# Mutating a minibinder against a CoA-binding domain protein

The target was a CoA-binding domain-containing protein, possibly a single domain of it.

Target sequence: MQHQPLLKVLARARVIAVVGHSDKPNRESYRIGTYLRQFYTVYAVNPALSEIDGRPCYAMLRDVPEPIDIVNVFRRSEYLPDVVDEAIAVGATPPAKRRGLATSPS

Starting binder, 73 residues: DDDDDNPMVVIVHYEDDDDDDDGPRFAIILIFRLGDNLYRIEVETFSPNGVTYRYYRYDNGVLTEIPASEVLQ

In silico complex, binder last:
Amino acid sequence: MQHQPLLKVLARARVIAVVGHSDKPNRESYRIGTYLRQFYTVYAVNPALSEIDGRPCYAMLRDVPEPIDIVNVFRRSEYLPDVVDEAIAVGATPPAKRRGLATSPS
Amino acid sequence: DDDDDNPMVVIVHYEDDDDDDDGPRFAIILIFRLGDNLYRIEVETFSPNGVTYRYYRYDNGVLTEIPASEVLQ
């Protein structure tokens, strides 16, 4: 197998999001983003930043303007469920969510 | 994207905290649609005895753990 979905994504991946991307060169998320940017389209997602090295930094995964093939998450454990849930929503359903409509109804 | 069978891969890195000397620790989460159902595979790649797989189906936003045979036929 029996990881055909994983092999399919890896064989055709083009767009990678780095959640928790730092603007400091000595941080792991920055180094990973810099390396991946040589081969892939990389979007930085970090609500604390508006740009990194002159490139846009998005507040949320749903703000990224392309479908995302791979999400790399560099966040403390307390934030992981929210980030994973957003990645699931962006990747598993039609992109109907807008930035201002992300609030939970109940 | 939203066509039908485009998987989402999430890689969770735990190496940015107090595990620098304990070795790399990460998990891989695959989310994909198969037929009318949305599935999730969790892969723990940090284990002394190998890789652990868990399989889930989403039922109205709730994860239900399922046997691998439901996904693999």
């Amino acid at each position: 197998m029996q990881h055909q979905p994983l092999l399919k994504v890896l064989a055709r991946a083009r767009v990678i999001a780095v959640v928790g991307h730092s603007d400091k060169p000595n941080r792991e998320s920055y180094r990973i983003g810099t390396y991946l940017r040589q081969f892939y389209t990389v979007y930085a997602v970090n609500p604390a930043l508006s740009e990194i090295d002159g490139r846009p930094c998005y507040a949320m995964l749903r703000d990224v303007p392309e479908p995302i093939d791979i999400v790399n998450v560099f966040r403390r454990s307390e934030y992981l469920p929210d980030v994973v849930d957003e990645a699931i929503a962006v990747g598993a359903t039609p992109p109907a969510k807008r930035r201002g409509l992300a609030t939970s109804p109940s | 994207d939203d066509d039908d069978d485009n998987p989402m891969v999430v890689i969770v890195h735990y190496e940015d905290d107090d595990d620098d000397d304990d070795g790399p620790r990460f998990a891989i989460i695959l989310i994909f649609r198969l037929g009318d159902n949305l599935y999730r595979i969790e892969v723990e790649t940090f284990s002394p005895n190998g890789v652990t797989y868990r399989y889930y189906r989403y039922d109205n936003g709730v994860l239900t753990e399922i046997p691998a045979s439901e996904v693999l036929q």

The site centred on a target strand, I70 to R75, flanked by an N-terminal helix bearing L6 and V9 and a later helix bearing L80, A87 and I88. The binder's first strand paired with the target strand through backbone hydrogen bonds.

All structures and effects described here came from computational prediction, not measurement. Mutations always refer to the binder, and each variant was built on and compared with the running best, initially the starting design.

## M8F/Y39H

Binder M8 lay against target A87, while binder Y39 had no lasting contact. With M8F/Y39H introduced, predicted binding improved greatly, and this variant became the running best.

The pose shifted: F8 reached target I68, V71, A87 and G91, and H39 met target I88. Added nonpolar contact may have helped, but neither mutation could be credited alone.

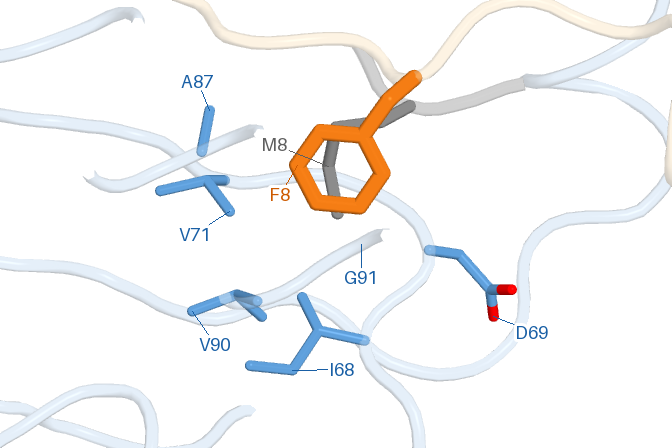
M8F beside target I68, V71, A87 and G91, with the old side chain gray, the new one orange and target residues blue. These views use one predicted model apiece and draw its polar contacts as dashes; the text counts only contacts that most of the models share.

## P7R/E15D/D16K/L30P

Binder P7 touched target P5 and V9, E15 bonded to target R27 and R75, and L30 touched target L6; D16 was free. Predicted binding after these mutations was much reduced.

The pose moved, D15 lacked the salt bridge to R27, and P30 left L6. Proline, having no backbone NH, may also have disturbed the binder's second strand.

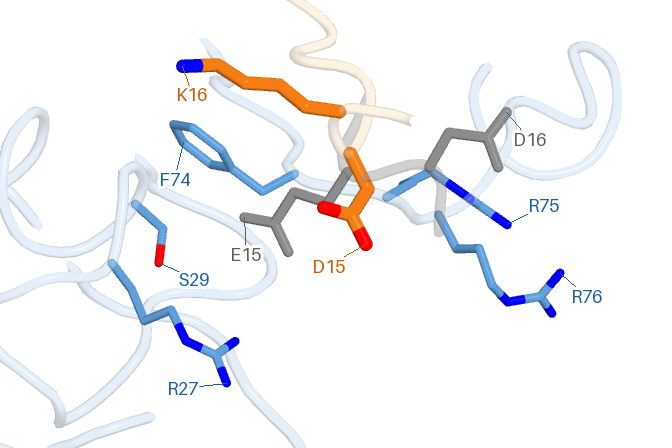
E15D/D16K near target R27, R75 and R76.

## V9I/V10F/I29M/L63A

Binder V9 and V10 lay along target V71, I29 grazed target L80 and V83, and L63 rested on target L80 and P81. The change made the modelled hold far looser.

No reliable pose emerged. Two enlarged side chains might have crowded the paired strand, though the other mutations could equally have been responsible.

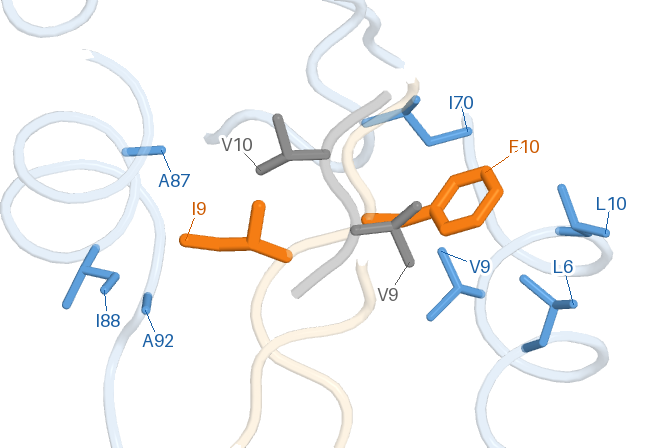
V9I/V10F near target L6, V9, I70 and A87.

## F32Y/L72P

Binder F32 rested on target P5, and L72 made no steady contact. With F32Y/L72P, expected affinity increased, and both mutations were carried forward.

Y32 only brushed P5 and P72 stayed clear, but binder Q73 gained a backbone hydrogen bond to target Q2. Proline may have stiffened the binder's tail in a useful position.

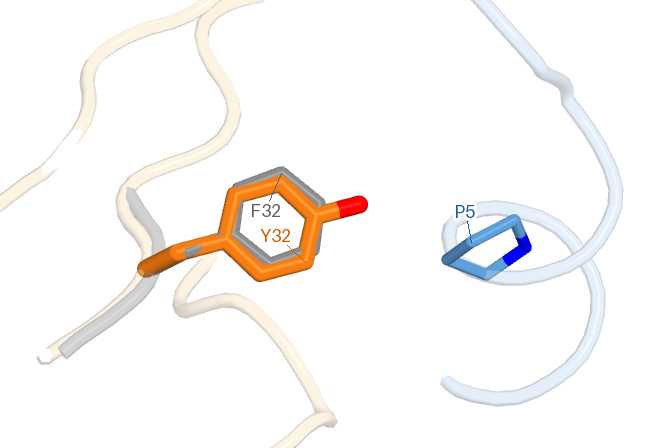
F32Y beside target P5.

## H13I/I41W

Binder H13 hydrogen-bonded to target N72 and lay against target F74, while I41 touched target V84. When H13I/I41W was introduced, predicted binding weakened sharply.

The complex could not be placed confidently. Isoleucine cannot supply histidine's side-chain hydrogen bond, and tryptophan may have been too bulky.

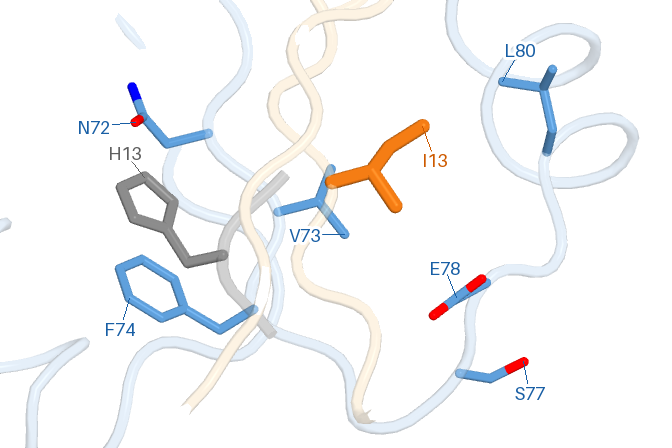
H13I, laid onto the earlier pose, near target N72, V73 and F74.

## I28T/L30K/V43L/Q73N

Binder I28 and L30 covered target L6, with L30 also reaching target M1; V43 touched target L80, and Q73 bonded to target Q2. Computed binding afterwards was greatly reduced.

Of these contacts, only a glancing one between K30 and L6 remained. Polar side chains probably made a poor cover for that leucine.

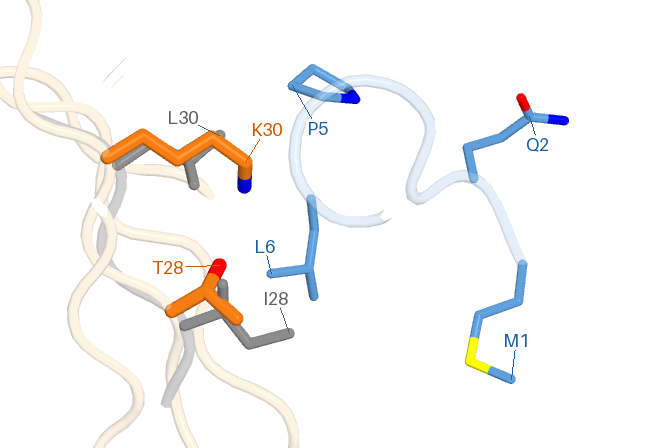
I28T/L30K near target M1, P5 and L6.

## D2F/H13F/E42H/E44R

Binder D2 formed a salt bridge with target K8, H13 bonded to target N72, E42 grazed target M1, and E44 bonded to target H3. The predicted effect was a far looser hold.

F13 still lay against N72 and F74, but the salt bridge and both of those hydrogen bonds disappeared, suggesting that packing could not replace the polar links.

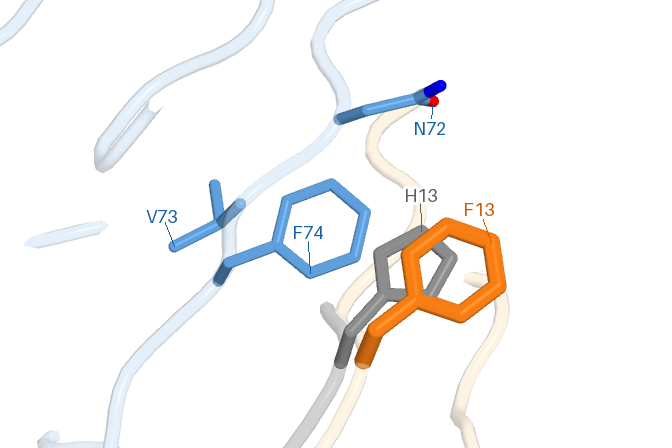
H13F beside target N72, V73 and F74.

## F8N/I41Y/E44R/Q73I

Binder F8 occupied the patch around target A87, I41 touched target V84, and E44 and Q73 bonded to target H3 and Q2. With all four replaced, expected affinity fell steeply.

The pose shifted, and each position kept faint contact at most. Losses across several parts of the site probably added up.

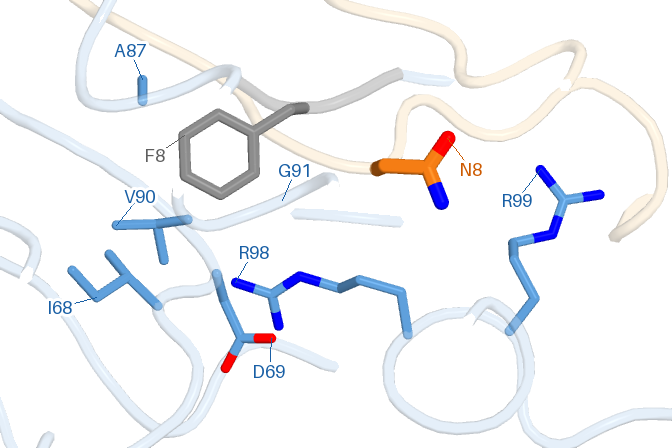
F8N near target I68, A87 and G91.

## F8I/P24N

Binder F8 spanned target I68, V71, A87 and G91, and P24 skimmed target E78. With F8I/P24N introduced, predicted binding stayed about the same, and the running best was retained.

I8 touched only A87, while binder D3 gained a salt bridge to target R12. Either the ring was dispensable or gains elsewhere offset its loss.

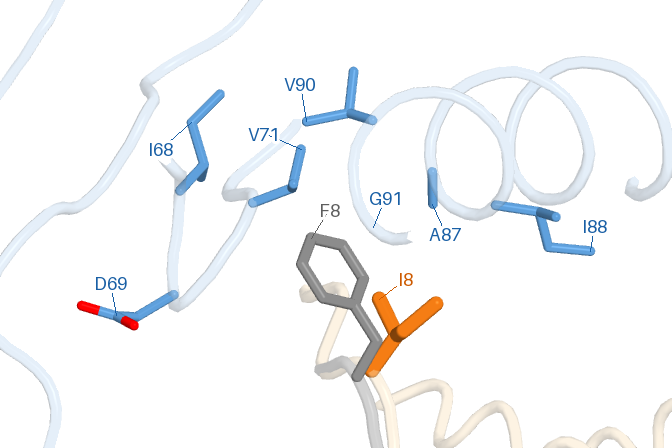
F8I near target I68, V71, A87 and G91.

## D3Y/A27L/L30F/H39Y

Binder D3 and A27 had no steady partners, L30 touched target M1 and L6, and H39 touched target I88. Modelled binding after these mutations was reduced.

Y39 kept I88, but F30 traded M1 for target H3 and P5, and binder E44 and Y55 also lost M1. The ring may have displaced the target's N-terminus.

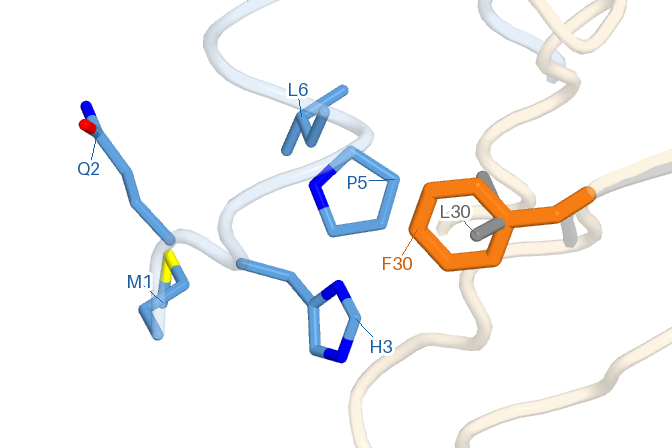
L30F near target M1, H3, P5 and L6.

## F8Q/V12A

Binder F8 lay in its nonpolar patch, and V12 lightly touched target V73 and V83. The computed hold became neither appreciably tighter nor looser, so neither mutation was kept.

Q8 hydrogen-bonded to the backbone of target A87, and A12 still grazed V73. Position 8 apparently tolerated a polar side chain that found a partner.

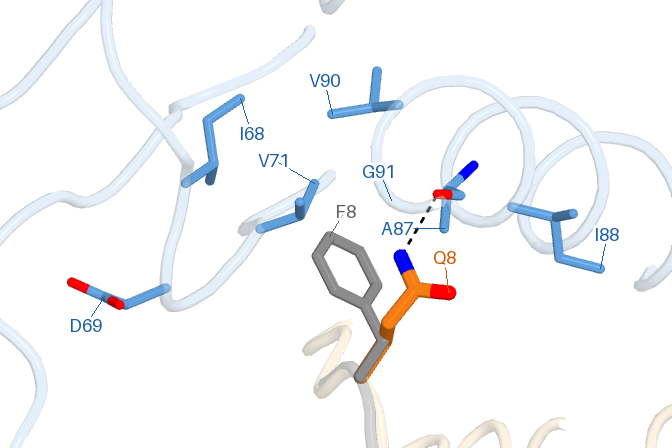
F8Q near target I68, V71 and A87.

## I28V/L30Y

Binder I28 and L30 both lay on target L6, and L30 also met target M1. With I28V/L30Y, expected affinity decreased.

V28 scarcely reached L6, and Y30 exchanged M1 for target P5. Hydrogen bonds to target M1, Q2 and H3 vanished, again suggesting that a ring here unsettled the N-terminus.

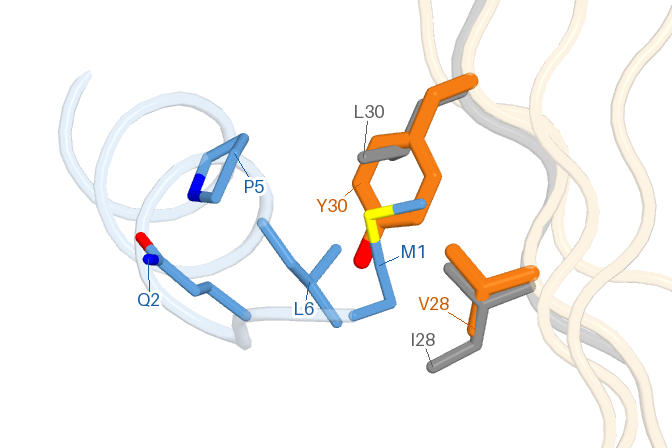
I28V/L30Y near target M1, P5 and L6.

## L30I/Y58M

Binder L30 contacted target M1 and L6, while Y58 lay on target V84 and I88 and hydrogen-bonded to target D85. Once L30I/Y58M was introduced, predicted binding weakened greatly.

I30 kept both partners, and M58 kept only I88. Those losses or isoleucine's different branching may have mattered, but the contacts did not clearly explain so large a drop.

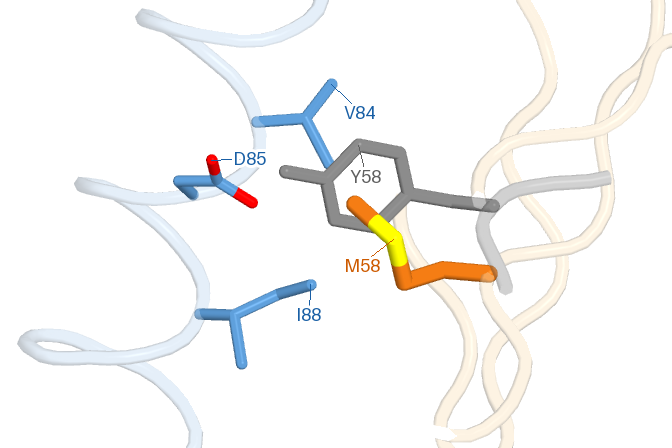
Y58M near target V84, D85 and I88.

## V9A/V43N

Binder V9 sat among target L6, V9 and I70, and V43 touched target L80. Modelled binding after V9A/V43N was reduced.

A9 preserved the backbone bond to target V71 but lost the side-chain packing, and N43 hardly reached L80. Both mutations probably left nonpolar surface poorly covered.

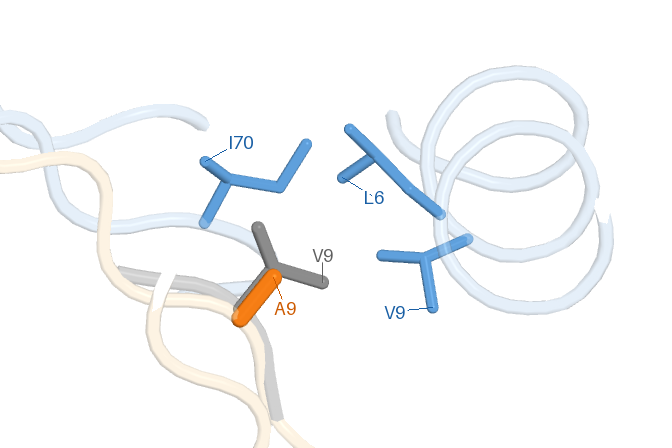
V9A near target L6, V9 and I70.

## I11S/H13R

Binder I11 paired with the backbone of target V71 and V73, and H13 bonded to target N72. The change loosened the predicted hold.

Strand pairing survived, S11 took over bonding to N72, and R13 formed a salt bridge with target E28. These polar links may not have repaid the loss of isoleucine's bulk and histidine's fit.

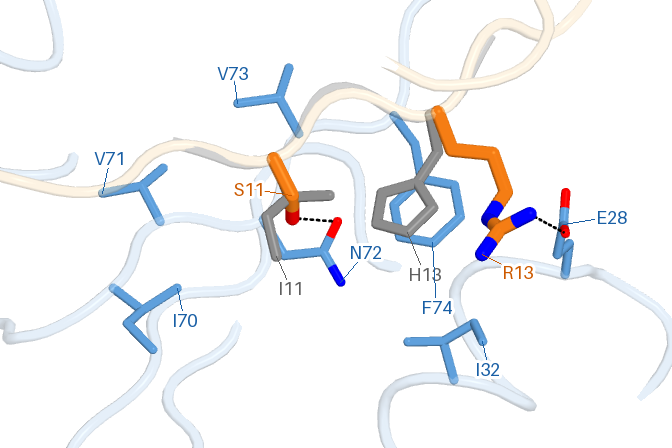
I11S/H13R near target E28, V71, N72 and F74.

## D3E/E15H/I41P/Y56S

Binder D3 was free, E15 contacted target F74 and R75, I41 touched target V84, and Y56 touched target L80. With these mutations, expected affinity dropped sharply.

No dependable pose was found. A proline within one strand and a lost aromatic in the next may have undermined the binder's sheet.

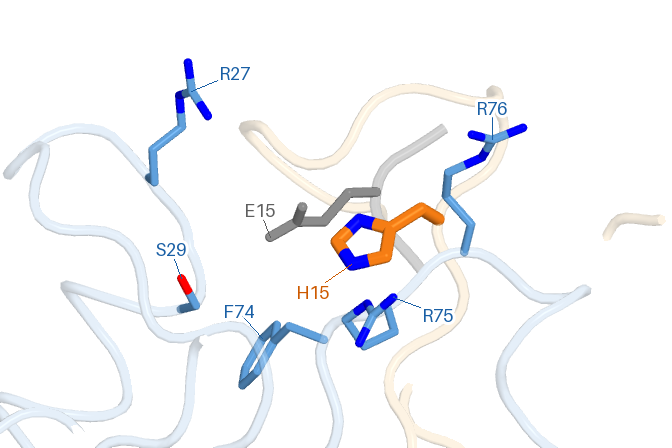
E15H near target R27, F74 and R75.

## V10P/I28K/V43R/L63P

Binder V10 touched target V71, I28 touched target L6, and V43 and L63 touched target L80. When all four were mutated, predicted binding became far weaker.

The model settled on no trustworthy arrangement. Two strand prolines and two charges facing nonpolar surface offered several plausible causes.

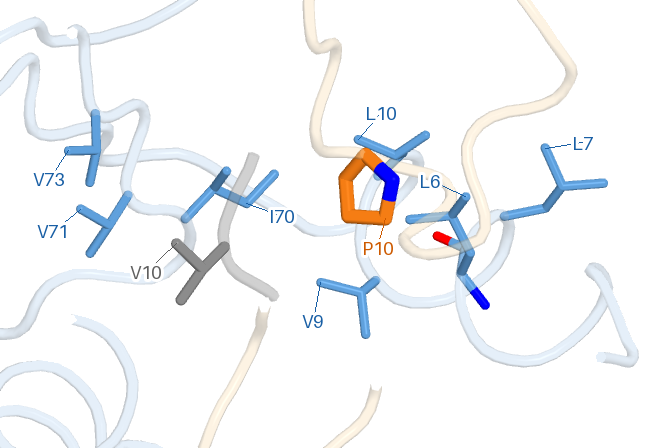
V10P, laid onto the earlier pose, near target I70, V71 and V73.

## V10M/I11F/Y58L/Q73N

Binder V10 touched target V71, I11 paired with the target backbone, Y58 contacted target V84, D85 and I88, and Q73 bonded to target Q2. Computed binding afterwards was improved, making this variant the running best.

M10 extended from V71 to target V83, V84 and A87, while F11 reached target L6, L10, I70 and N72. N73 kept the Q2 bond, and L58 merely grazed I88. Fuller packing on both faces of the paired strand was the likely benefit, although no mutation was isolated.

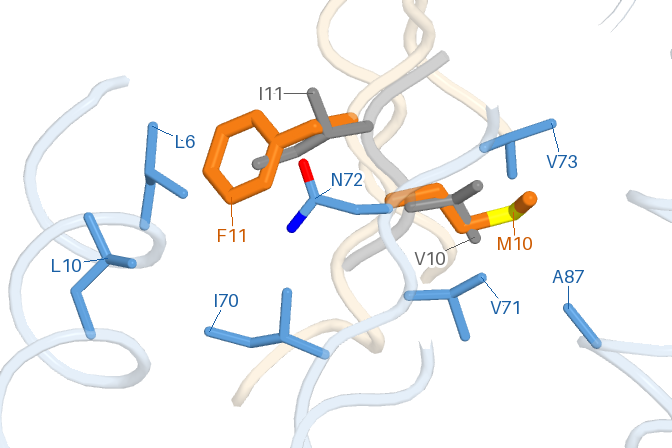
V10M/I11F near target L6, L10, I70, V71 and A87.

## The resulting design

The best design overall carried M8F/V10M/I11F/F32Y/Y39H/Y58L/L72P/Q73N. It had a confidently modelled interface and was predicted to bind far better than the start.

Final sequence: DDDDDNPFVMFVHYEDDDDDDDGPRFAIILIYRLGDNLHRIEVETFSPNGVTYRYYRLDNGVLTEIPASEVPN

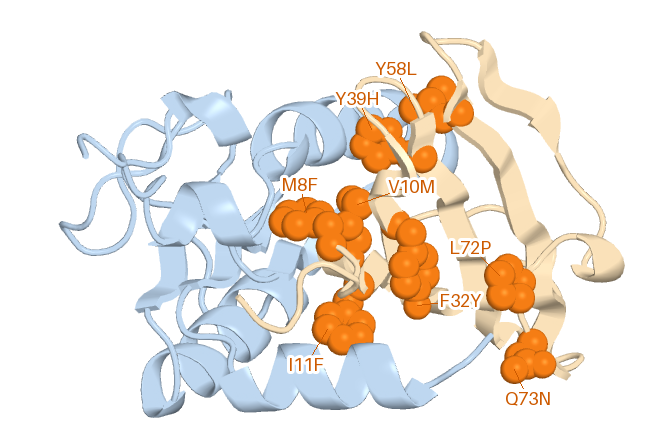
The whole final complex, with the target pale blue, the binder pale orange and side chains differing from the start as orange spheres.

## What the target wants from a binder

The predictions favored a binder strand, positions 9 to 15, paired with target V71, V73 and R75. Its preferred side chains were valine at 9, flexible methionine at 10 and phenylalanine at 11 for the nonpolar surfaces, with histidine at 13 bonding to target N72. Position 8 was more forgiving, accepting phenylalanine, isoleucine or glutamine.

Around that strand, they favored binder I28 and L30 over target L6, and E44, Y55 and the tail hydrogen-bonded to the target's first three residues. Tyrosine at 58 was not essential.

The predictions disfavored strand prolines, charges facing target L6 or L80, and every tested replacement of binder H13, L30, I41 or V43. Because mutations always came in groups, these preferences remained inferences.